Designing an antibody Fv against Halorubellus cytidine deaminase

The target is cytidine deaminase from Halorubellus, an enzyme that converts cytidine to uridine. The site spans the end of an early helix, the following loop and neighbouring loops.

Target sequence: MDDEELIEAARDVQSEAYVPYSEYRVGAALETADGEVYVGCNLENANYSNSLHAEEVAVAEALKDGHREFAVVAVSSGNRDAVTPCGMCRQTLAEFCDEDFRVLCDAGEDGIREHRLGDLLPETIGPETLGK

Starting Fv: VH: EVQLVESGGGLVQPGRSLRLSCAASGFTFSKYNMHWVRQVPGKGLEWVSGITVIENKTGYVKSVKGRFTISRDNAKNSLYLQMNSLRAEDTALYYCVKVNLDPPSPGLFDSWGQGTLVTVSS VL: DIQMTQSPSTLSASVGDRVTITCRASQSISDYLAWYQQKPGKAPKFLIYKARNLDRGTPSRFSGSGDGTEFSLTISSLQPDDFATYYCLEYYDLIRTFGQGTKVEIK

Binder residues are marked HC (heavy chain) or LC (light chain), and unmarked residues are the target's. Numbering is sequential along each chain. Every structure and outcome here comes from computer modelling rather than experiment. Each mutant is built on, and compared with, the best design so far, called the template.

1. What happens with HC N33S, HC I54F and LC L94N? Prediction: the mutant underperforms in silico by a wide margin. In the template, HC Asn33 hydrogen-bonds to Glu23 and the backbone of Pro20 and Tyr21, HC Ile54 rests against Tyr21, Ser22 and Tyr48, and LC Leu94 lies against Glu23. The mutant cannot be placed reliably. Serine may be too short to reach the asparagine's partners, though any of the changes could contribute.

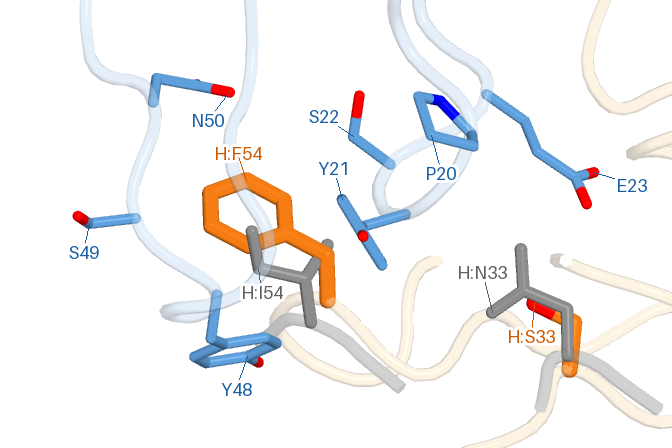
HC I54F and HC N33S near target Pro20, Tyr21, Glu23 and Tyr48, with old side chains gray, new ones orange and target residues blue. Here and below, any dashes link polar atoms that lie close in one sampled model; only those that persist from model to model count as bonds in the text.

2. How do HC N33K and LC S30T fare? Prediction: they heavily underperform in silico, leaving the binding mode uncertain. LC Ser30 only grazes Ser15, so suspicion falls on CDR-H1. Lysine could in principle pair with Glu23, but it is long and lacks the compact amide with which HC Asn33 bonds to the loop.

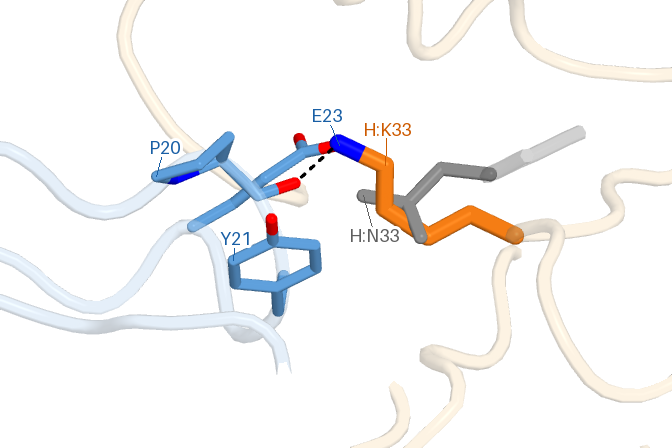
HC N33K near target Pro20, Tyr21 and Glu23.

3. What follows from HC I54R with LC Y92F? Prediction: this pair underperforms in silico, with no dependable model of the complex. Arginine puts a charge where HC Ile54 meets two tyrosines in a largely nonpolar contact. In CDR-L3, phenylalanine lacks the hydroxyl that lets LC Tyr92 hydrogen-bond to Gln14. Their effects cannot be separated.

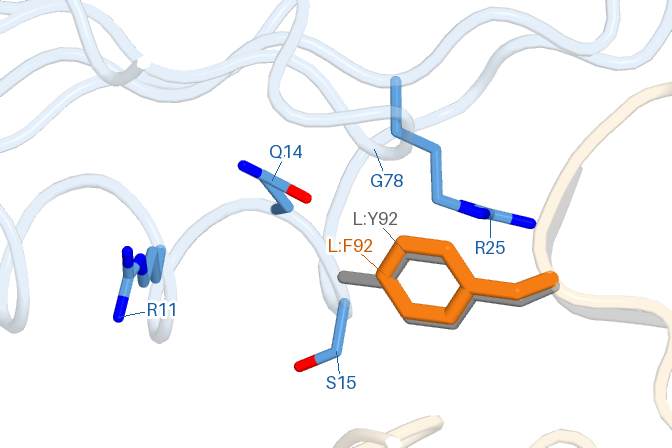
LC Y92F near target Gln14, Ser15, Arg25 and Gly78.

4. What about LC Y92A with LC L94R? Prediction: the mutant greatly underperforms in silico, and its placement is unresolved. Alanine offers little to replace the ring that covers Gln14, Ser15, Arg25 and Gly78. Arginine at LC 94 adds a charge close to LC Arg96, which already forms a salt bridge with Glu23. Lost packing and crowded charges are both plausible causes.

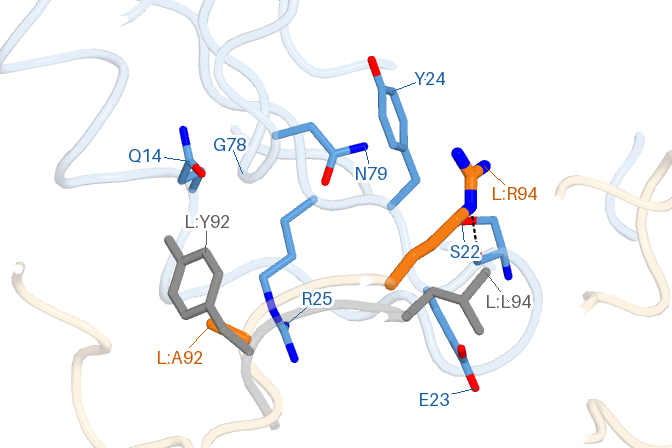
LC Y92A and LC L94R near target Gln14, Glu23, Arg25 and Gly78.

5. How do HC K57Y and HC V99E compare? Prediction: the mutant is about level with the template, which stays. HC Tyr57 leans on Ser22, which the lysine only brushes, while HC Glu99 brings a like charge near Glu23. Packing is lost between HC Asn33 and Glu23, HC Leu101 and Pro20, and LC Tyr32 and Ser15. Gains and losses may cancel.

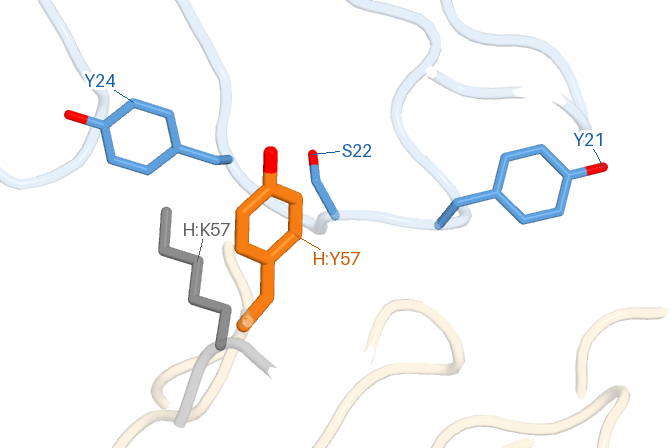
HC K57Y near target Tyr21, Ser22 and Tyr24.

6. What is the effect of LC S30H and LC L94Y? Prediction: together they underperform in silico. LC His30 makes fuller contact with Ser15, and LC Tyr94 keeps the leucine's packing and backbone hydrogen bond with Glu23. However, HC Asn33 stops packing against Glu23, and HC Thr52 against Ser22. The larger side chains may shift how the heavy chain sits.

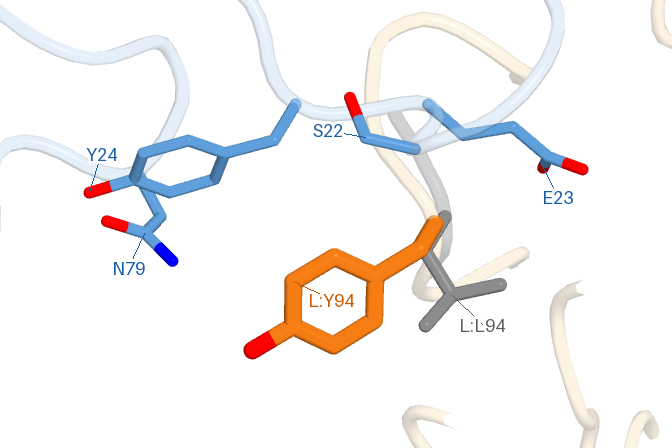
LC L94Y near target Ser22, Glu23, Tyr24 and Asn79.

7. Where do HC I54F, LC Y32D and LC D93M leave the design? Prediction: it is essentially unchanged, so the template stays. HC Phe54 keeps the isoleucine's partners. LC Asp32 trades the tyrosine's hydrogen bonds and packing at Ser15 and Arg25 for a salt bridge to Arg25. LC Met93 gives up its position's salt bridge to that arginine and lies along Tyr24, Arg25, Gly78 and Asn79, while HC Leu101 loses Pro20. The charge pair has in effect moved, which may explain the tie.

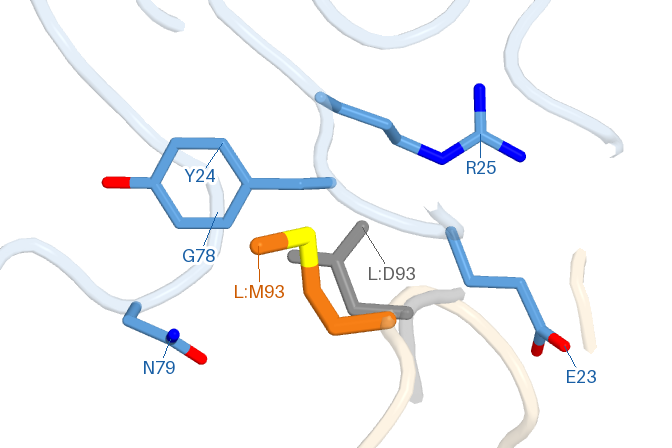
LC D93M near target Tyr24, Arg25, Gly78 and Asn79.

8. What do HC K57R and LC Y92W do? Prediction: the mutant roughly matches the template and does not replace it. HC Arg57 gains a hydrogen bond to the Ser22 backbone and contact with Tyr24. LC Trp92 retains most of the tyrosine's packing but loses Gly78 and the Gln14 hydrogen bond, so that bond appears dispensable here. LC Asp93 also loses its bond to the Arg25 backbone.

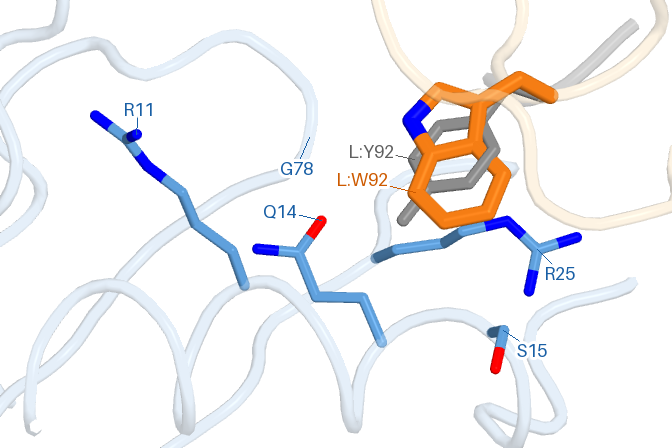
LC Y92W near target Gln14, Ser15, Arg25 and Gly78.

9. How does the Fv respond to LC Y32S, LC D93H and LC L94I? Prediction: it underperforms in silico and finds no trustworthy orientation. The first two changes remove both the ring and the acid that engage Arg25, while the third alters the branching beside Glu23. Unlike mutant 7, this one supplies neither a replacement acid nor a long nonpolar side chain, perhaps leaving Arg25 poorly covered.

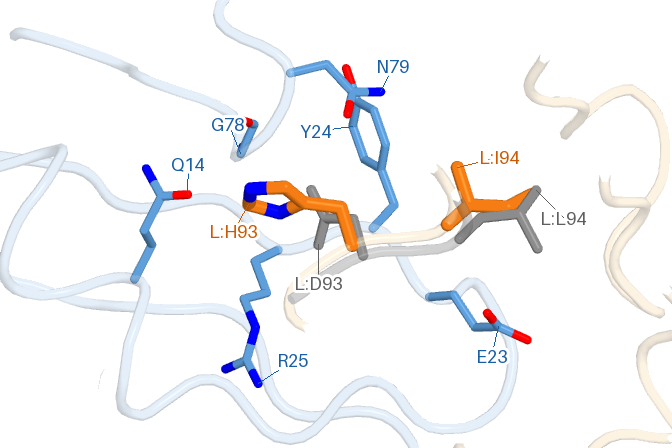
LC D93H and LC L94I near target Glu23, Arg25, Gly78 and Asn79.

10. What comes of HC T52E with LC Y92F? Prediction: the combination severely underperforms in silico, with no reliable complex to inspect. HC Thr52 sits against Ser22, so a glutamate there could be repelled by nearby Glu23. Phenylalanine again removes the hydroxyl near Gln14, and its share of the loss is unknown.

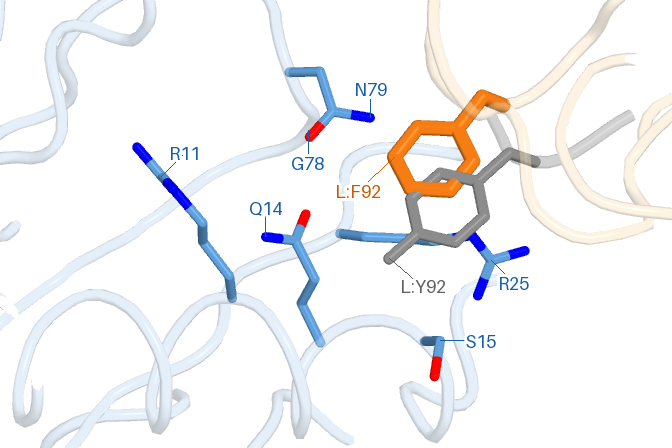
LC Y92F near target Gln14, Ser15, Arg25, Gly78 and Asn79.

11. How do HC N33Y and LC Y32Q perform? Prediction: they underperform in silico by a large amount, and the docking is uncertain. Tyrosine may be too bulky for the place where HC Asn33 bonds to the loop, and glutamine removes the ring against Ser15 and Arg25. Small, charged and aromatic replacements at HC 33 have all accompanied large losses, though always alongside other changes.

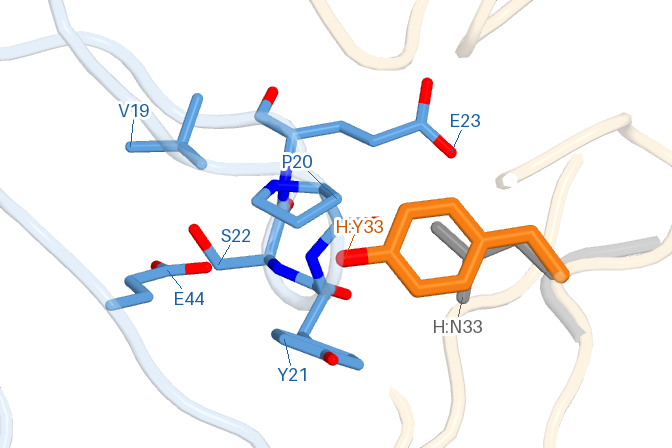
HC N33Y, laid onto the template's pose, near target Pro20, Tyr21, Ser22 and Glu23.

12. What results from HC G107M with LC D93N? Prediction: the mutant outperforms in silico and becomes the template. In CDR-H3, HC Gly107 has no steady partner, whereas methionine reaches Glu23, probably filling spare room. LC Asn93 leaves Glu23 and Arg25, resting on Gly78 and hydrogen-bonding to its backbone and to Asn79. The aspartate's salt bridge thus appears replaceable, although neither change can be credited alone.

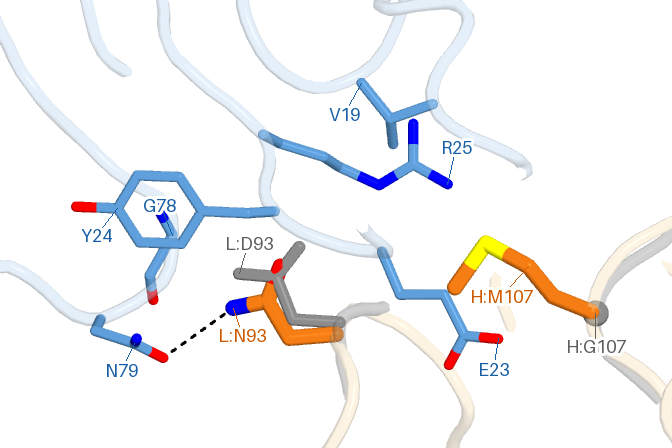
LC D93N and HC G107M near target Glu23, Arg25, Gly78 and Asn79.

13. What about HC T52V with LC N93R? Prediction: this pair outperforms in silico, and both changes carry forward. HC Thr52 now only skims Tyr21 and Ser22, while valine, similar in shape but nonpolar, fits against Ser22 and Glu23. LC Arg93 keeps the hydrogen bond to the Gly78 backbone but loses the asparagine's other contacts. The visible gain is at the valine, though it is not tested separately.

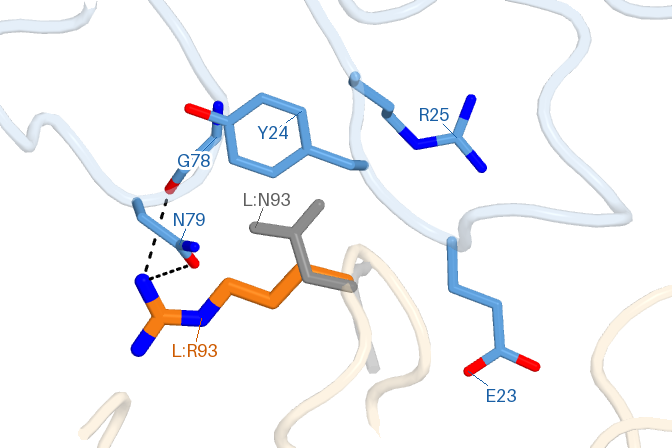
LC N93R near target Arg25, Gly78 and Asn79.

14. How do LC R93P and LC L94Y fare? Prediction: the mutant sharply underperforms in silico. LC Pro93 touches Gly78 and Asn79 but cannot donate a hydrogen bond to Gly78. LC Tyr94 still lies against Glu23, yet its backbone now bonds to Asn79 instead, and HC Met107 gains contact with Val19. Since the same tyrosine keeps the Glu23 backbone bond in mutant 6, the rigid proline may be reshaping CDR-L3.

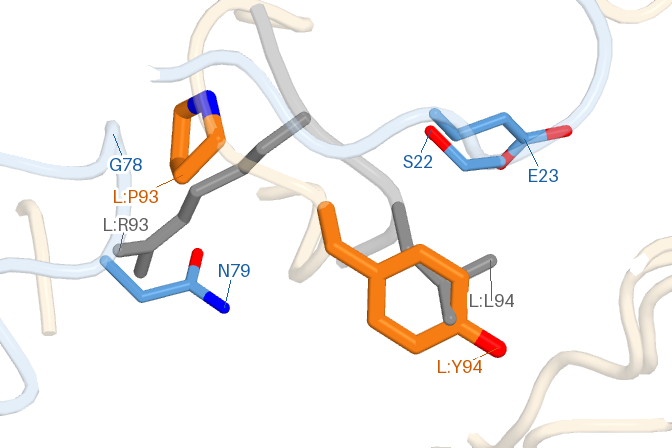
LC R93P and LC L94Y near target Glu23, Gly78 and Asn79.

15. What happens with LC S30I, LC Y32L and LC Y92V? Prediction: the mutant outperforms in silico and takes over as the template. LC Ile30 covers Asp12, Gln14 and Ser15, where serine hardly makes contact. LC Leu32 keeps the tyrosine's packing on Ser15 and Arg25 without its hydrogen bonds. LC Val92 gives up the ring's contacts with Gln14, Ser15 and Arg25 but retains Gly78 and the backbone bond to Arg25. Elsewhere, HC Pro103 meets Tyr18, HC Met107 reaches Arg25 and the LC Ser28 backbone bonds to Arg80, while LC Arg93 loses its Gly78 bond. Replacing both rings may let the Fv settle closer.

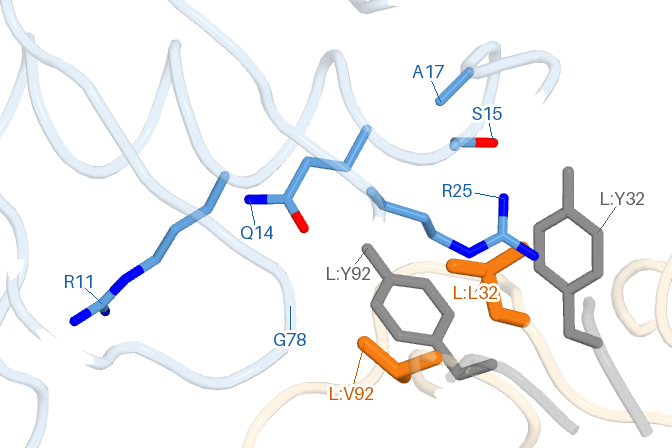
LC Y92V and LC Y32L near target Gln14, Ser15, Arg25 and Gly78.

16. What do HC L101M and LC L94I do? Prediction: they make little difference, and the template stays. HC Met101 keeps the leucine's packing on Pro20 and Tyr21 but loses its backbone bond to Tyr18. LC Ile94 keeps the backbone bond with Glu23 but loses the packing. HC Pro106 gains Pro20 as HC Met107 loses Arg25. Similar nonpolar side chains seem tolerated at both positions.

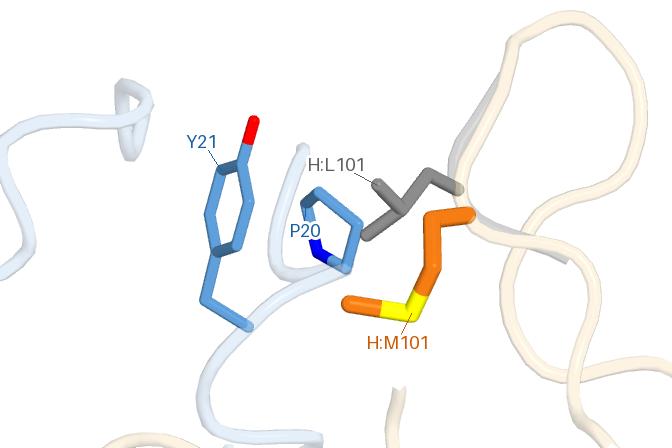
HC L101M near target Pro20 and Tyr21.

17. What follows from HC L101Y with LC I30H? Prediction: the mutant strongly underperforms in silico. HC Tyr101 still contacts Pro20 and Tyr21 but loses the Tyr18 bond. LC His30 leaves Gln14 and hydrogen-bonds to Asp12 and the Arg11 backbone. Meanwhile, LC Asp31 loses its bond to Ser15 and approaches the like-charged Glu16, and LC Lys50 loses its bond to the Ser15 backbone. These disruptions along the helix probably outweigh the new bonds.

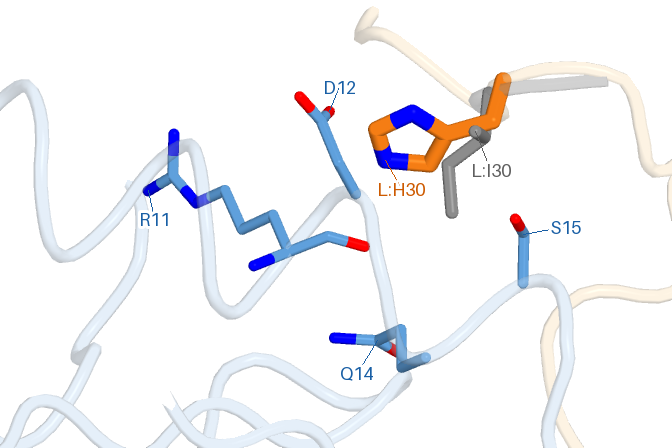
LC I30H near target Arg11, Asp12, Gln14 and Ser15.

The best design is mutant 15, carrying HC T52V and G107M with LC S30I, Y32L, Y92V and D93R. It far outperforms the starting Fv in silico, and its interface is predicted with confidence.

Final Fv: VH: EVQLVESGGGLVQPGRSLRLSCAASGFTFSKYNMHWVRQVPGKGLEWVSGIVVIENKTGYVKSVKGRFTISRDNAKNSLYLQMNSLRAEDTALYYCVKVNLDPPSPMLFDSWGQGTLVTVSS VL: DIQMTQSPSTLSASVGDRVTITCRASQSIIDLLAWYQQKPGKAPKFLIYKARNLDRGTPSRFSGSGDGTEFSLTISSLQPDDFATYYCLEYVRLIRTFGQGTKVEIK

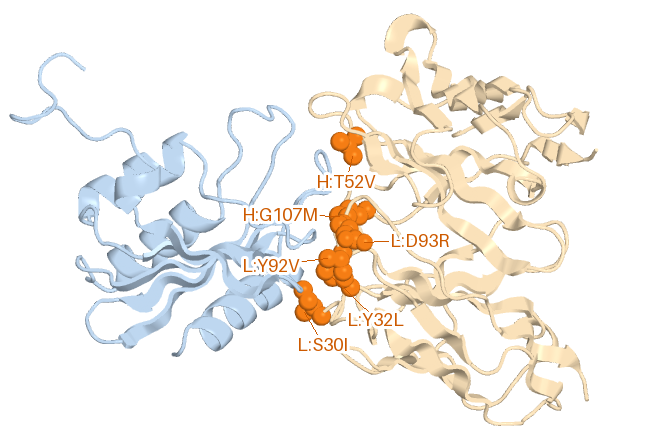
The final complex, with the target pale blue, the binder pale orange and side chains that differ from the start as orange spheres.

For this target, the predictions favor a polar network around Glu23: hydrogen bonds from HC Asn33 and HC His35, a salt bridge from LC Arg96 and a backbone bond from LC Leu94. Around it they favor nonpolar side chains, with HC Val52, Val53, Ile54, Leu101, Pro103, Pro106 and Met107 covering the loop from Tyr18 to Arg25, along with Tyr48.

On the light chain, they favor aliphatic residues at LC 30, 32 and 92, facing the helix, Arg25 and Gly78. LC Asp31 and LC Lys50 supply polar partners for Ser15 and Glu16, and the backbones of LC 91 and 92 hold Arg25. LC 93 accepts varied side chains and needs no acid.

The predictions argue against replacing HC Asn33, adding charge at HC 52 or 54, and placing proline at LC 93, arginine or tyrosine at LC 94, or histidine at LC 30. Because every mutant combines changes, each of these preferences is an inference.